Engineer: The target is YjcQ protein, from bacteria.
Target sequence: MTNKEFILDSLIDDDEAFTQILEYFKLAAEIKISPLELKKMLNEMVEEGYLFINYAWKTERDEYPYSLTEKGRIAWNNIQNKNSNRNN
Starting nanobody, numbered sequentially from its first residue: QVQLVESGGGLVRPGGSLRLSCAASGSSVSSYSMGWYRQAPGKQRELVARIQKSDRTIYADSVKGRFTISRDNAKNAVYLQMNSLKPEDTAVYYCNARNGRDYYSEYWGQGTQVTVSS

Predicted structure:
């Protein structure tokens, strides 16, 4: 699972802010990411249209969360289809 | 408003087990991503385990294979089963409830002390 794929997966259940996504990388990913690398990748994914920053609310740490776009949800679904094909 | 009350902490010898409980009131735990955090003196609070709304679970590498998070919707509670405890697991453990759909909300319990000592 790439870092981009992990980011999509971390956002499918809920919108999550930078600090929360970083927590998920610390917990579950075989691949480690620095905070600078994560911030850069999140910016790239926003520019590529996979994510947007949701300015409707903030976390308790004053961070706006990221949300999946339709393109981001399609990308997540493609990952699940690949995993389903492997399991079949 | 969601209120979270932790229990089950205590003093235990290395290799022992404890089960932490987090009783929720004011809303259903099924509506939240639920987590256990811990904070040792002089250290930052760190995420230990999380059970997402979908029941997907995530564990810190340091506790994988030893700790298990679970949710009981009927009792409106979340649990952390801690086995094979080590001195480095000594910390205050906090329950957390988080929702990032429609609106953002986050709630914390007061914490329960776990001490692992010879």
């Amino acid at each position: 699972m790439t870092n981009k794929e992990f980011i999509l997966d971390s956002l499918i259940d809920d919108d999550e802010a930078f600090t929360q996504i970083l927590e998920y990388f610390k917990l579950a990913a075989e691949i480690k990411i620095s905070p600078l690398e994560l911030k850069k990748m999140l910016n790239e994914m926003v520019e590529e249209g996979y994510l947007f920053i949701n300015y409707a609310w903030k976390t308790e740490r004053d961070e706006y969360p990221y949300s999946l776009t339709e393109k981001g949800r399609i990308a997540w679904n493609n990952i699940q289809n690949k995993n389903s094909n492997r399991n079949n | 408003q969601v209120q979270l009350v932790e229990s089950g902490g205590g003093l235990v010898r290395p290799g022992g087990s404890l089960r932490l409980s987090c009783a929720a009131s004011g809303s259903s735990v099924s509506s939240y991503s639920m987590g256990w955090y811990r904070q040792a003196p002089g250290k930052q609070r760190e995420l230990v385990a999380r059970i997402q709304k979908s029941d997907r679970t995530i564990y810190a590498d340091s506790v994988k294979g030893r700790f298990t998070i679970s949710r009981d919707n009927a009792k409106n509670a979340v649990y952390l089963q801690m086995n094979s405890l080590k001195p480095e697991d000594t910390a205050v453990y906090y329950c957390n409830a988080r929702n990032g759909r429609d609106y953002y909300s986050e709630y914390w319990g007061q914490g329960t002390q776990v001490t692992v000592s010879s």

Analyst: Nothing here comes from a lab bench: the structures are computed, and each effect is called from how a prediction model rates the interface.

Engineer: Step 1 is K53→Y/G100→N/R101→K/Y104→F. Residue 53 is in CDR2 and the others are in CDR3. What do the old residues touch, and what happens?

Analyst: The old contacts can't be named, because the model finds no trustworthy placement for the starting nanobody. With the four mutations the modelled interaction gets much stronger, and this design becomes the incumbent. Y53's side chain hydrogen-bonds to the backbone of the target's D13 and rests against D13 and D14. N100 sits at the centre: its backbone bonds to D14 and W57, its side chain bonds to Q20 and to the backbone of D15, and it also lies against D15, W57 and P65. K101 bonds to D14 through its backbone and lies against D15, though near the target's like-charged R73. F104 covers A56 and W57. A likely reason is that polar and aromatic side chains suit a surface mixing acids with a tryptophan, but the four arrive together, so none earns the credit alone.

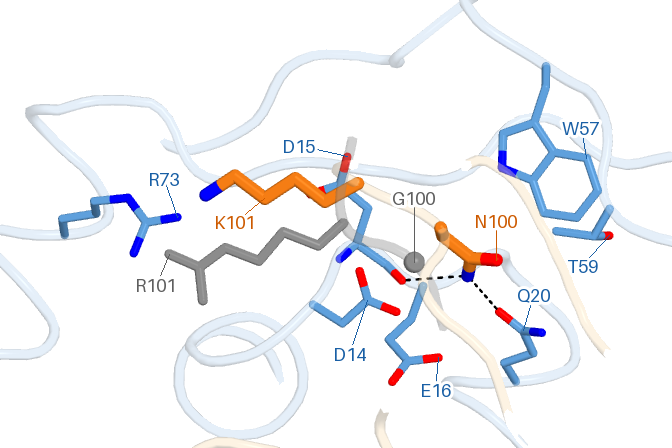
Close-up of G100→N and R101→K, with the old side chains gray, the new ones orange and target residues including D14, D15, Q20, W57 and R73 blue. The close-ups each come from a single predicted structure, whose polar contacts are dashed; the text counts only contacts that most of the models share.

Engineer: Step 2 puts Q52→R/N99→H/E106→Q on the incumbent. Q52, in CDR2, rests on the target's D13. In CDR3, N99 only grazes D14, and E106 sits near E60, acid beside acid. Does it help?

Analyst: No, the modelled interaction gets much weaker, and the incumbent stays. The model loses its hold on the complex, so no new contacts can be read. That is surprising on charge alone, since R52 would bring a positive charge towards acids and Q106 would remove a negative one near E60. The contacts don't explain the result, and the three mutations can't be separated.

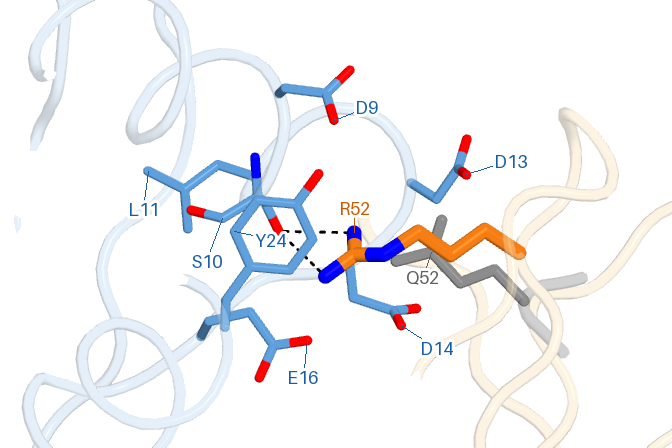
Close-up of Q52→R, with target residues including D9, D13, D14 and E16.

Engineer: Step 3 is a single mutation, F104→I, in CDR3. The phenylalanine lies over the target's A56 and W57. What does losing the ring do?

Analyst: Very little: the modelled interaction holds level, and the incumbent is kept. I104 still rests on W57 but leaves A56. N100 gives up its packing on W57 and P65, while E106 moves from an uneasy spot near E60 to a salt bridge with R61. The likely reading is that this position needs a greasy side chain more than an aromatic one.

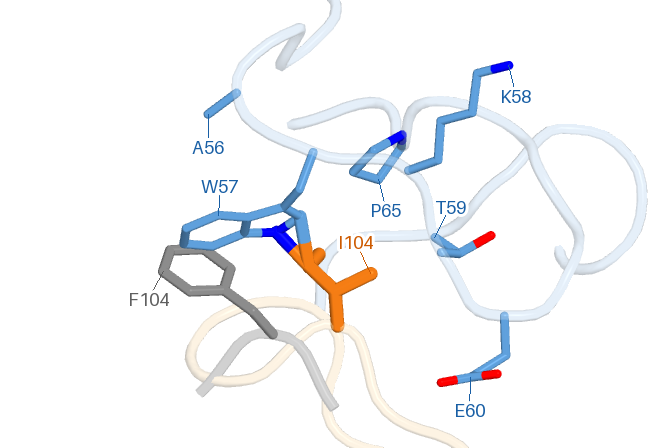
Close-up of F104→I, with target residues including A56, W57, E60 and P65.

Engineer: Step 4 is R50→P/Y53→I/N99→T. R50, in CDR2, lies against the target's Y24. Y53 bonds to the backbone of D13 and covers D13 and D14. N99 just brushes D14. Which way does it go?

Analyst: The modelled interaction gets weaker, so the incumbent stands. There are gains: P50 reaches both Y24 and L27, T99 hydrogen-bonds to D14, and F104 adds contact with T59 and E60. Against that, I53 keeps only D14, the binder's D61 loses its bond to the backbone of A29, N100 leaves W57 and K101 leaves D15. Isoleucine can't make the hydrogen bond that tyrosine makes, which probably contributes, though the other two mutations may share the blame.

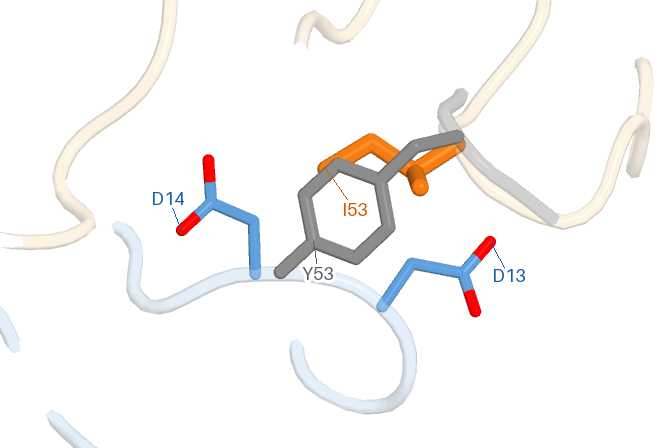
Close-up of Y53→I, with the target's D13 and D14.

Engineer: Step 5 is S105→I alone. S105, late in CDR3, has only a glancing contact with the target's W57. Is there room for something greasy?

Analyst: Apparently not. The modelled interaction gets much weaker, and the incumbent remains. I105 finds no lasting partner on the target, while N100 loses P65 and F104 loses A56. A bulky, greasy side chain probably fits poorly here, but those modest losses don't fully account for so large a drop.

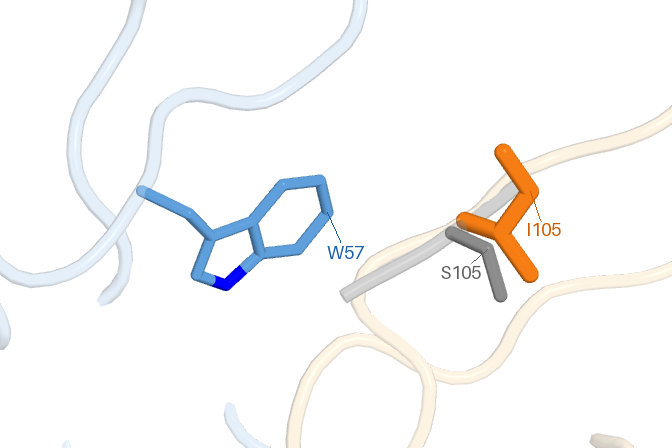
Close-up of S105→I, with the target's W57.

Engineer: Step 6 is Q52→S/N100→G/K101→R. Q52 rests on the target's D13. N100 has its bonds to D14, D15, Q20 and W57, and K101 has its backbone bond to D14 and its contact with D15. What comes of it?

Analyst: The modelled interaction gets much weaker, and the incumbent carries on. The model can't settle on a placement, so the new residues have no contacts to report. Glycine has no side chain with which to bond to Q20 or the backbone of D15, which may matter most, but this trio doesn't prove it.

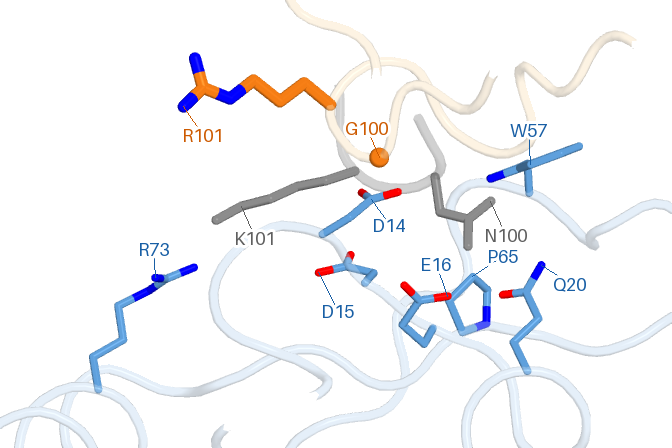
Close-up of N100→G and K101→R, laid onto the earlier design's pose, with target residues including D14, D15, Q20 and W57.

Engineer: Step 7 is S54→T/R56→Y/N99→Y/K101→R. In CDR2, S54 bonds to the target's D13 through both backbone and side chain, and R56 forms salt bridges with D9 and D13 and bonds to the backbone of D9. In CDR3, N99 skims D14, and K101 holds D14 and D15. Does the set work?

Analyst: The modelled interaction gets much weaker, and the incumbent is unchanged. Again no reliable placement emerges. Tyrosine at 56 can't carry the positive charge that pairs with two acids, a plausible cause, but four mutations at once leave it unconfirmed.

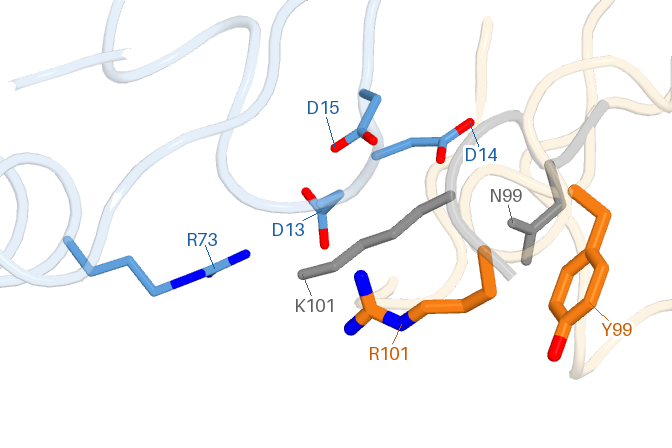
Close-up of K101→R and N99→Y, laid onto the earlier design's pose, with the target's D13, D14, D15 and R73.

Engineer: Step 8 is R50→G/S54→G/K101→Y/F104→R. That touches R50 on the target's Y24, S54 on D13, K101 by D14 and D15, and F104 over A56 and W57. How does it fare?

Analyst: The modelled interaction gets much weaker, so the incumbent holds. The complex is no longer placed with any certainty. The two glycines remove side chains, and R104 puts a charge where a greasy ring had covered A56 and W57. Any of these could hurt, and the step doesn't say which does.

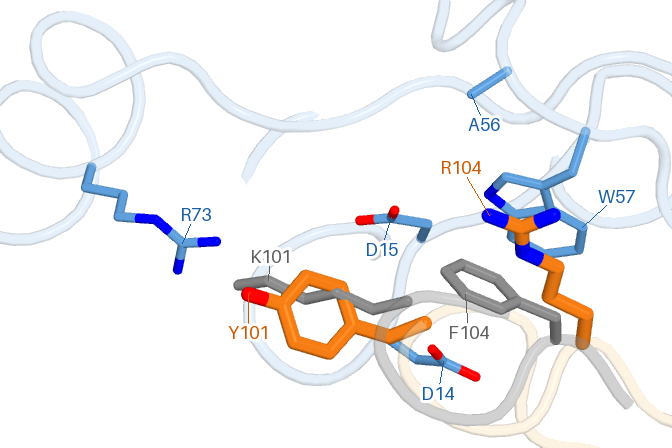
Close-up of K101→Y and F104→R, with the target's D14, D15, A56, W57 and R73.

Engineer: Step 9 is Y53→I/R98→H/K101→N/F104→S. Y53 sits on D13 and D14, K101 by D14 and D15, and F104 on A56 and W57. What does R98 do?

Analyst: R98, at the start of CDR3, makes salt bridges with the target's E16 and E23, bonds to Y24 and rests on Q20. With all four changed, the modelled interaction gets weaker, though the placement survives, and the incumbent stays. H98 keeps a hydrogen bond to E16 and contact with Q20 but loses E23. N101 bonds well, to D14 and to the backbones of D13 and D15. I53 keeps only D14, and S104 touches only T59. Y37 and E106 both pick up R61, while L47 leaves Y24 and N100 leaves W57 and P65. The loss of greasy and aromatic cover probably outweighs the new polar bonds, but the shares can't be divided.

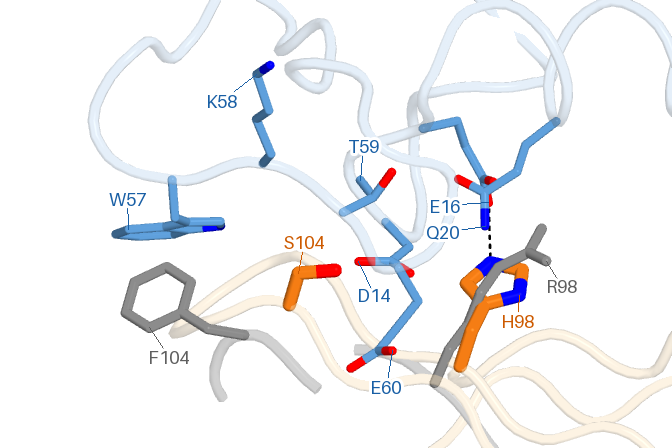
Close-up of R98→H and F104→S, with target residues including E16, Q20, W57 and T59.

Engineer: Step 10 is Y53→F/Y59→F/F104→I/S105→L. Two tyrosines in CDR2 lose their hydroxyls: Y53, bonded to the target's D13 backbone, and Y59, which hardly reaches L27. In CDR3, F104 covers A56 and W57, and S105 grazes W57. What is the outcome?

Analyst: The modelled interaction gets much weaker, and the incumbent survives. No dependable placement is left to examine. F104→I changes little by itself, so suspicion falls on the rest. L105, like the isoleucine tried there, puts grease where a small polar residue sat, and F53 can't make Y53's hydrogen bond.

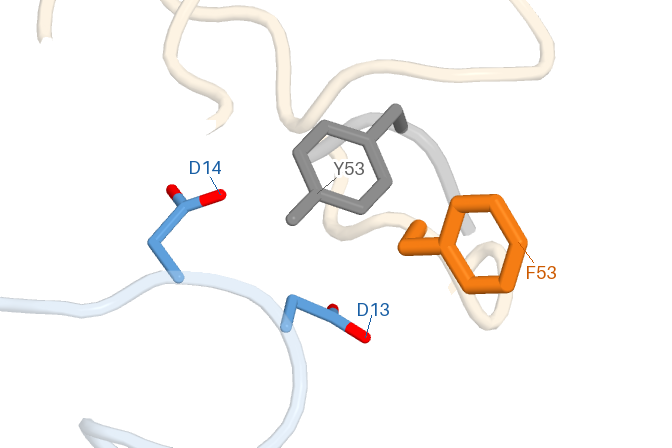
Close-up of Y53→F, with the target's D13 and D14.

Engineer: Step 11 is Q52→S/Y53→K/N100→G. Q52 and Y53 both sit on the target's D13, and N100 is the central asparagine bonded to D14, D15, Q20 and W57. Does a lysine at 53 make up for the rest?

Analyst: It doesn't. The modelled interaction gets much weaker, and the incumbent stays put. The model can't say where the binder sits. A positive charge near D13 and D14 sounds attractive, yet it doesn't rescue this combination, perhaps because glycine again strips the side chain from position 100.

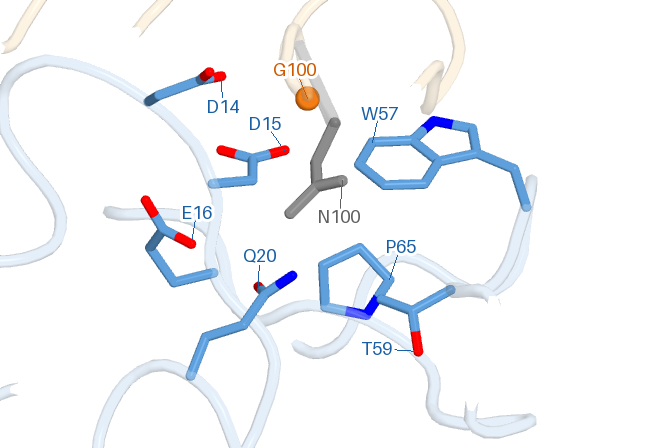
Close-up of N100→G, with target residues including D14, D15, Q20, W57 and P65.

Engineer: Step 12 is K101→E alone. K101 bonds to D14 through its backbone and leans on D15, with the target's R73 nearby. Could a glutamate like that arginine better?

Analyst: The prediction says otherwise: the modelled interaction gets much weaker, and the incumbent is retained. The placement is lost, so E101 has no contacts to describe. The likeliest reason is repulsion, a negative side chain set among the target's D13, D14 and D15.

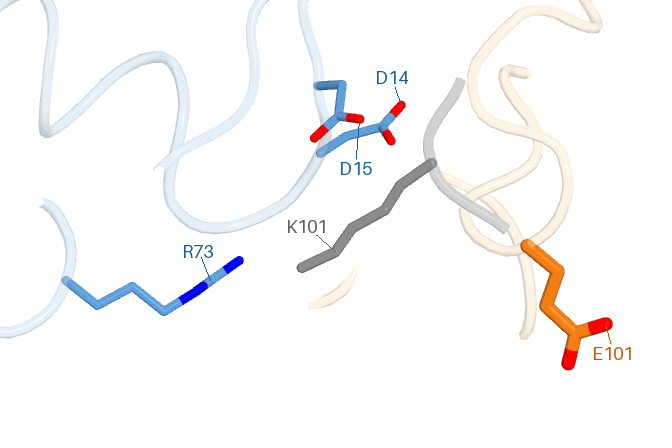
Close-up of K101→E, laid onto the earlier design's pose, with the target's D14, D15 and R73.

Engineer: Step 13 is Y53→W/R56→K/N100→I. Y53 holds the target's D13 and D14, R56 pairs with D9 and D13, and N100 bonds around D14, D15, Q20 and W57. The ring and the charge are both kept. Is that enough?

Analyst: It isn't. The modelled interaction gets much weaker, and the incumbent stays. Once more no placement can be trusted. Isoleucine's side chain can't hydrogen-bond to Q20 or the backbone of D15 as asparagine's does, which may be the main fault, though W53 and K56 aren't cleared.

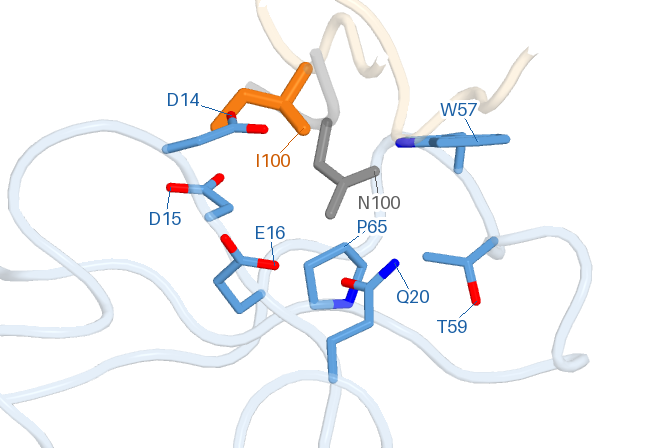
Close-up of N100→I, laid onto the earlier design's pose, with target residues including D14, D15, Q20 and W57.

Engineer: Step 14 is Q52→Y alone, in CDR2, where the glutamine rests on the target's D13. What does a ring do there?

Analyst: The modelled interaction gets stronger, and this design is the new incumbent. The contacts hardly show why: Y52 rests on D13 just as Q52 does. Elsewhere A60 gains L27, while L47 and R50 leave Y24 and R98 loses its hydrogen bond to it. The larger aromatic surface may help, but that is a guess.

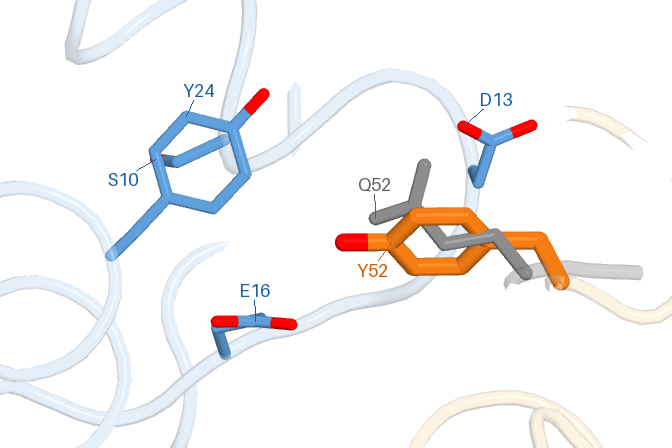
Close-up of Q52→Y, with the target's S10, D13, E16 and Y24.

Engineer: Step 15 starts from that Y52 design: R98→N/F104→L/S105→N, all in CDR3. R98 still has its salt bridges to the target's E16 and E23 and its contact with Q20. F104 covers A56 and W57, and S105 grazes W57. Isn't giving up that arginine costly?

Analyst: Not here. The modelled interaction gets stronger, and the incumbent changes again. N98 bonds to Q20, and R50 now forms the salt bridge with E16. L104 scarcely meets W57, but Y103 moves onto it. N105 and E106 both rest on E60. N100 loses its backbone bond to W57 and its contact with P65, and K101 leaves D15. R50 probably offsets part of the lost charge pairing, but the three mutations share the credit.

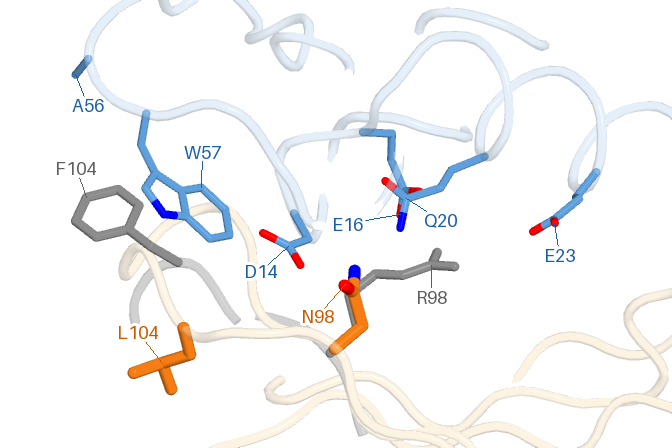
Close-up of R98→N and F104→L, with target residues including E16, Q20, E23 and W57.

Engineer: Step 16 tests N100→G by itself on the new incumbent. N100 still bonds to D14 through its backbone, and to Q20 and the backbone of D15 through its side chain, while resting on D15 and W57. What now?

Analyst: The modelled interaction gets much weaker, and the incumbent stays. The placement falls apart with this one mutation. Glycine keeps a backbone but has no side chain to reach Q20 or D15, so the asparagine side chain itself appears to matter.

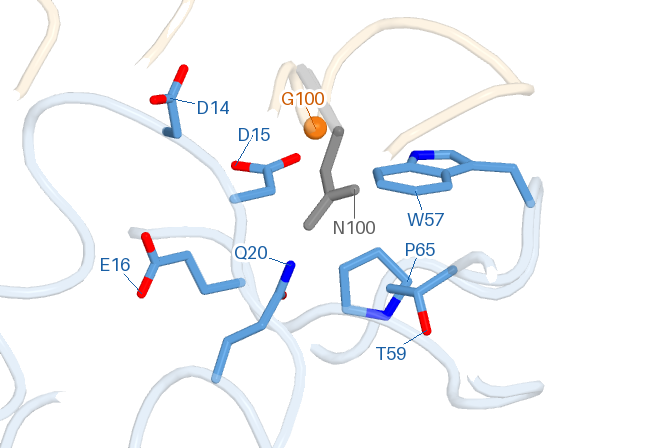
Close-up of N100→G, with target residues including D14, D15, Q20 and W57.

Engineer: Step 17 is N105→S, which restores the original serine in the incumbent. N105 rests on the target's E60. Does it matter?

Analyst: Hardly: the modelled interaction is essentially unchanged, and the incumbent keeps its place. S105 also rests on E60 and adds a hydrogen bond to it. Both side chains are small and polar, which probably explains why they are interchangeable.

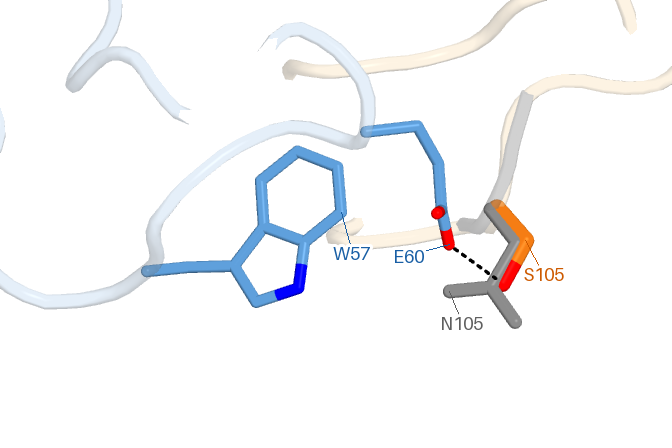
Close-up of N105→S, with the target's W57 and E60.

Engineer: Which design is the overall best?

Analyst: The one from step 15, carrying Y52, Y53, N98, N100, K101, L104 and N105.
Final design: QVQLVESGGGLVRPGGSLRLSCAASGSSVSSYSMGWYRQAPGKQRELVARIYYSDRTIYADSVKGRFTISRDNAKNAVYLQMNSLKPEDTAVYYCNANNNKDYLNEYWGQGTQVTVSS

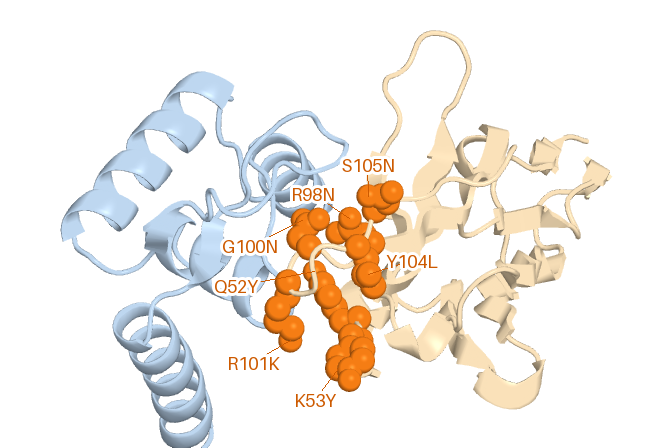
The whole final complex, with the target pale blue, the binder pale orange and the side chains that differ from the start shown as orange spheres.

Engineer: What does this target want from a binder?

Analyst: The predictions favor a binder that answers an acidic loop, D13 to E16, and the nearby W57 loop. Position 100 carries the most: keep asparagine, because glycine alone undoes the modelled complex, and isoleucine fails in company. At 101, keep lysine and avoid glutamate, which fails alone among the acids. Arginine and tyrosine there appear only in failing groups, and asparagine in a milder loss, so they are less certain.

In CDR2, the predictions favor tyrosine at 52, the one gain there from a single mutation. Tyrosine at 53 looks sound, since every replacement comes with a loss, but never alone. R56, paired with D9 and D13, and S54, bonded to D13, also look worth keeping, on the same mixed evidence. R50 earns its place in the final design by pairing with E16.

Position 104 asks only for something greasy: phenylalanine and isoleucine rank alike, leucine sits in the best design, and serine and arginine appear only in losing sets. Position 105 wants a small polar residue, serine or asparagine, and not isoleucine. At 98, asparagine works alongside its partners, so an arginine facing E16 and E23 isn't essential.

The broader lesson is that matching charge to charge isn't enough. Near these acids a negative side chain is a poor choice, but added positive charge at 52 or 53 comes only with losses, while well-placed polar and aromatic side chains accompany the gains.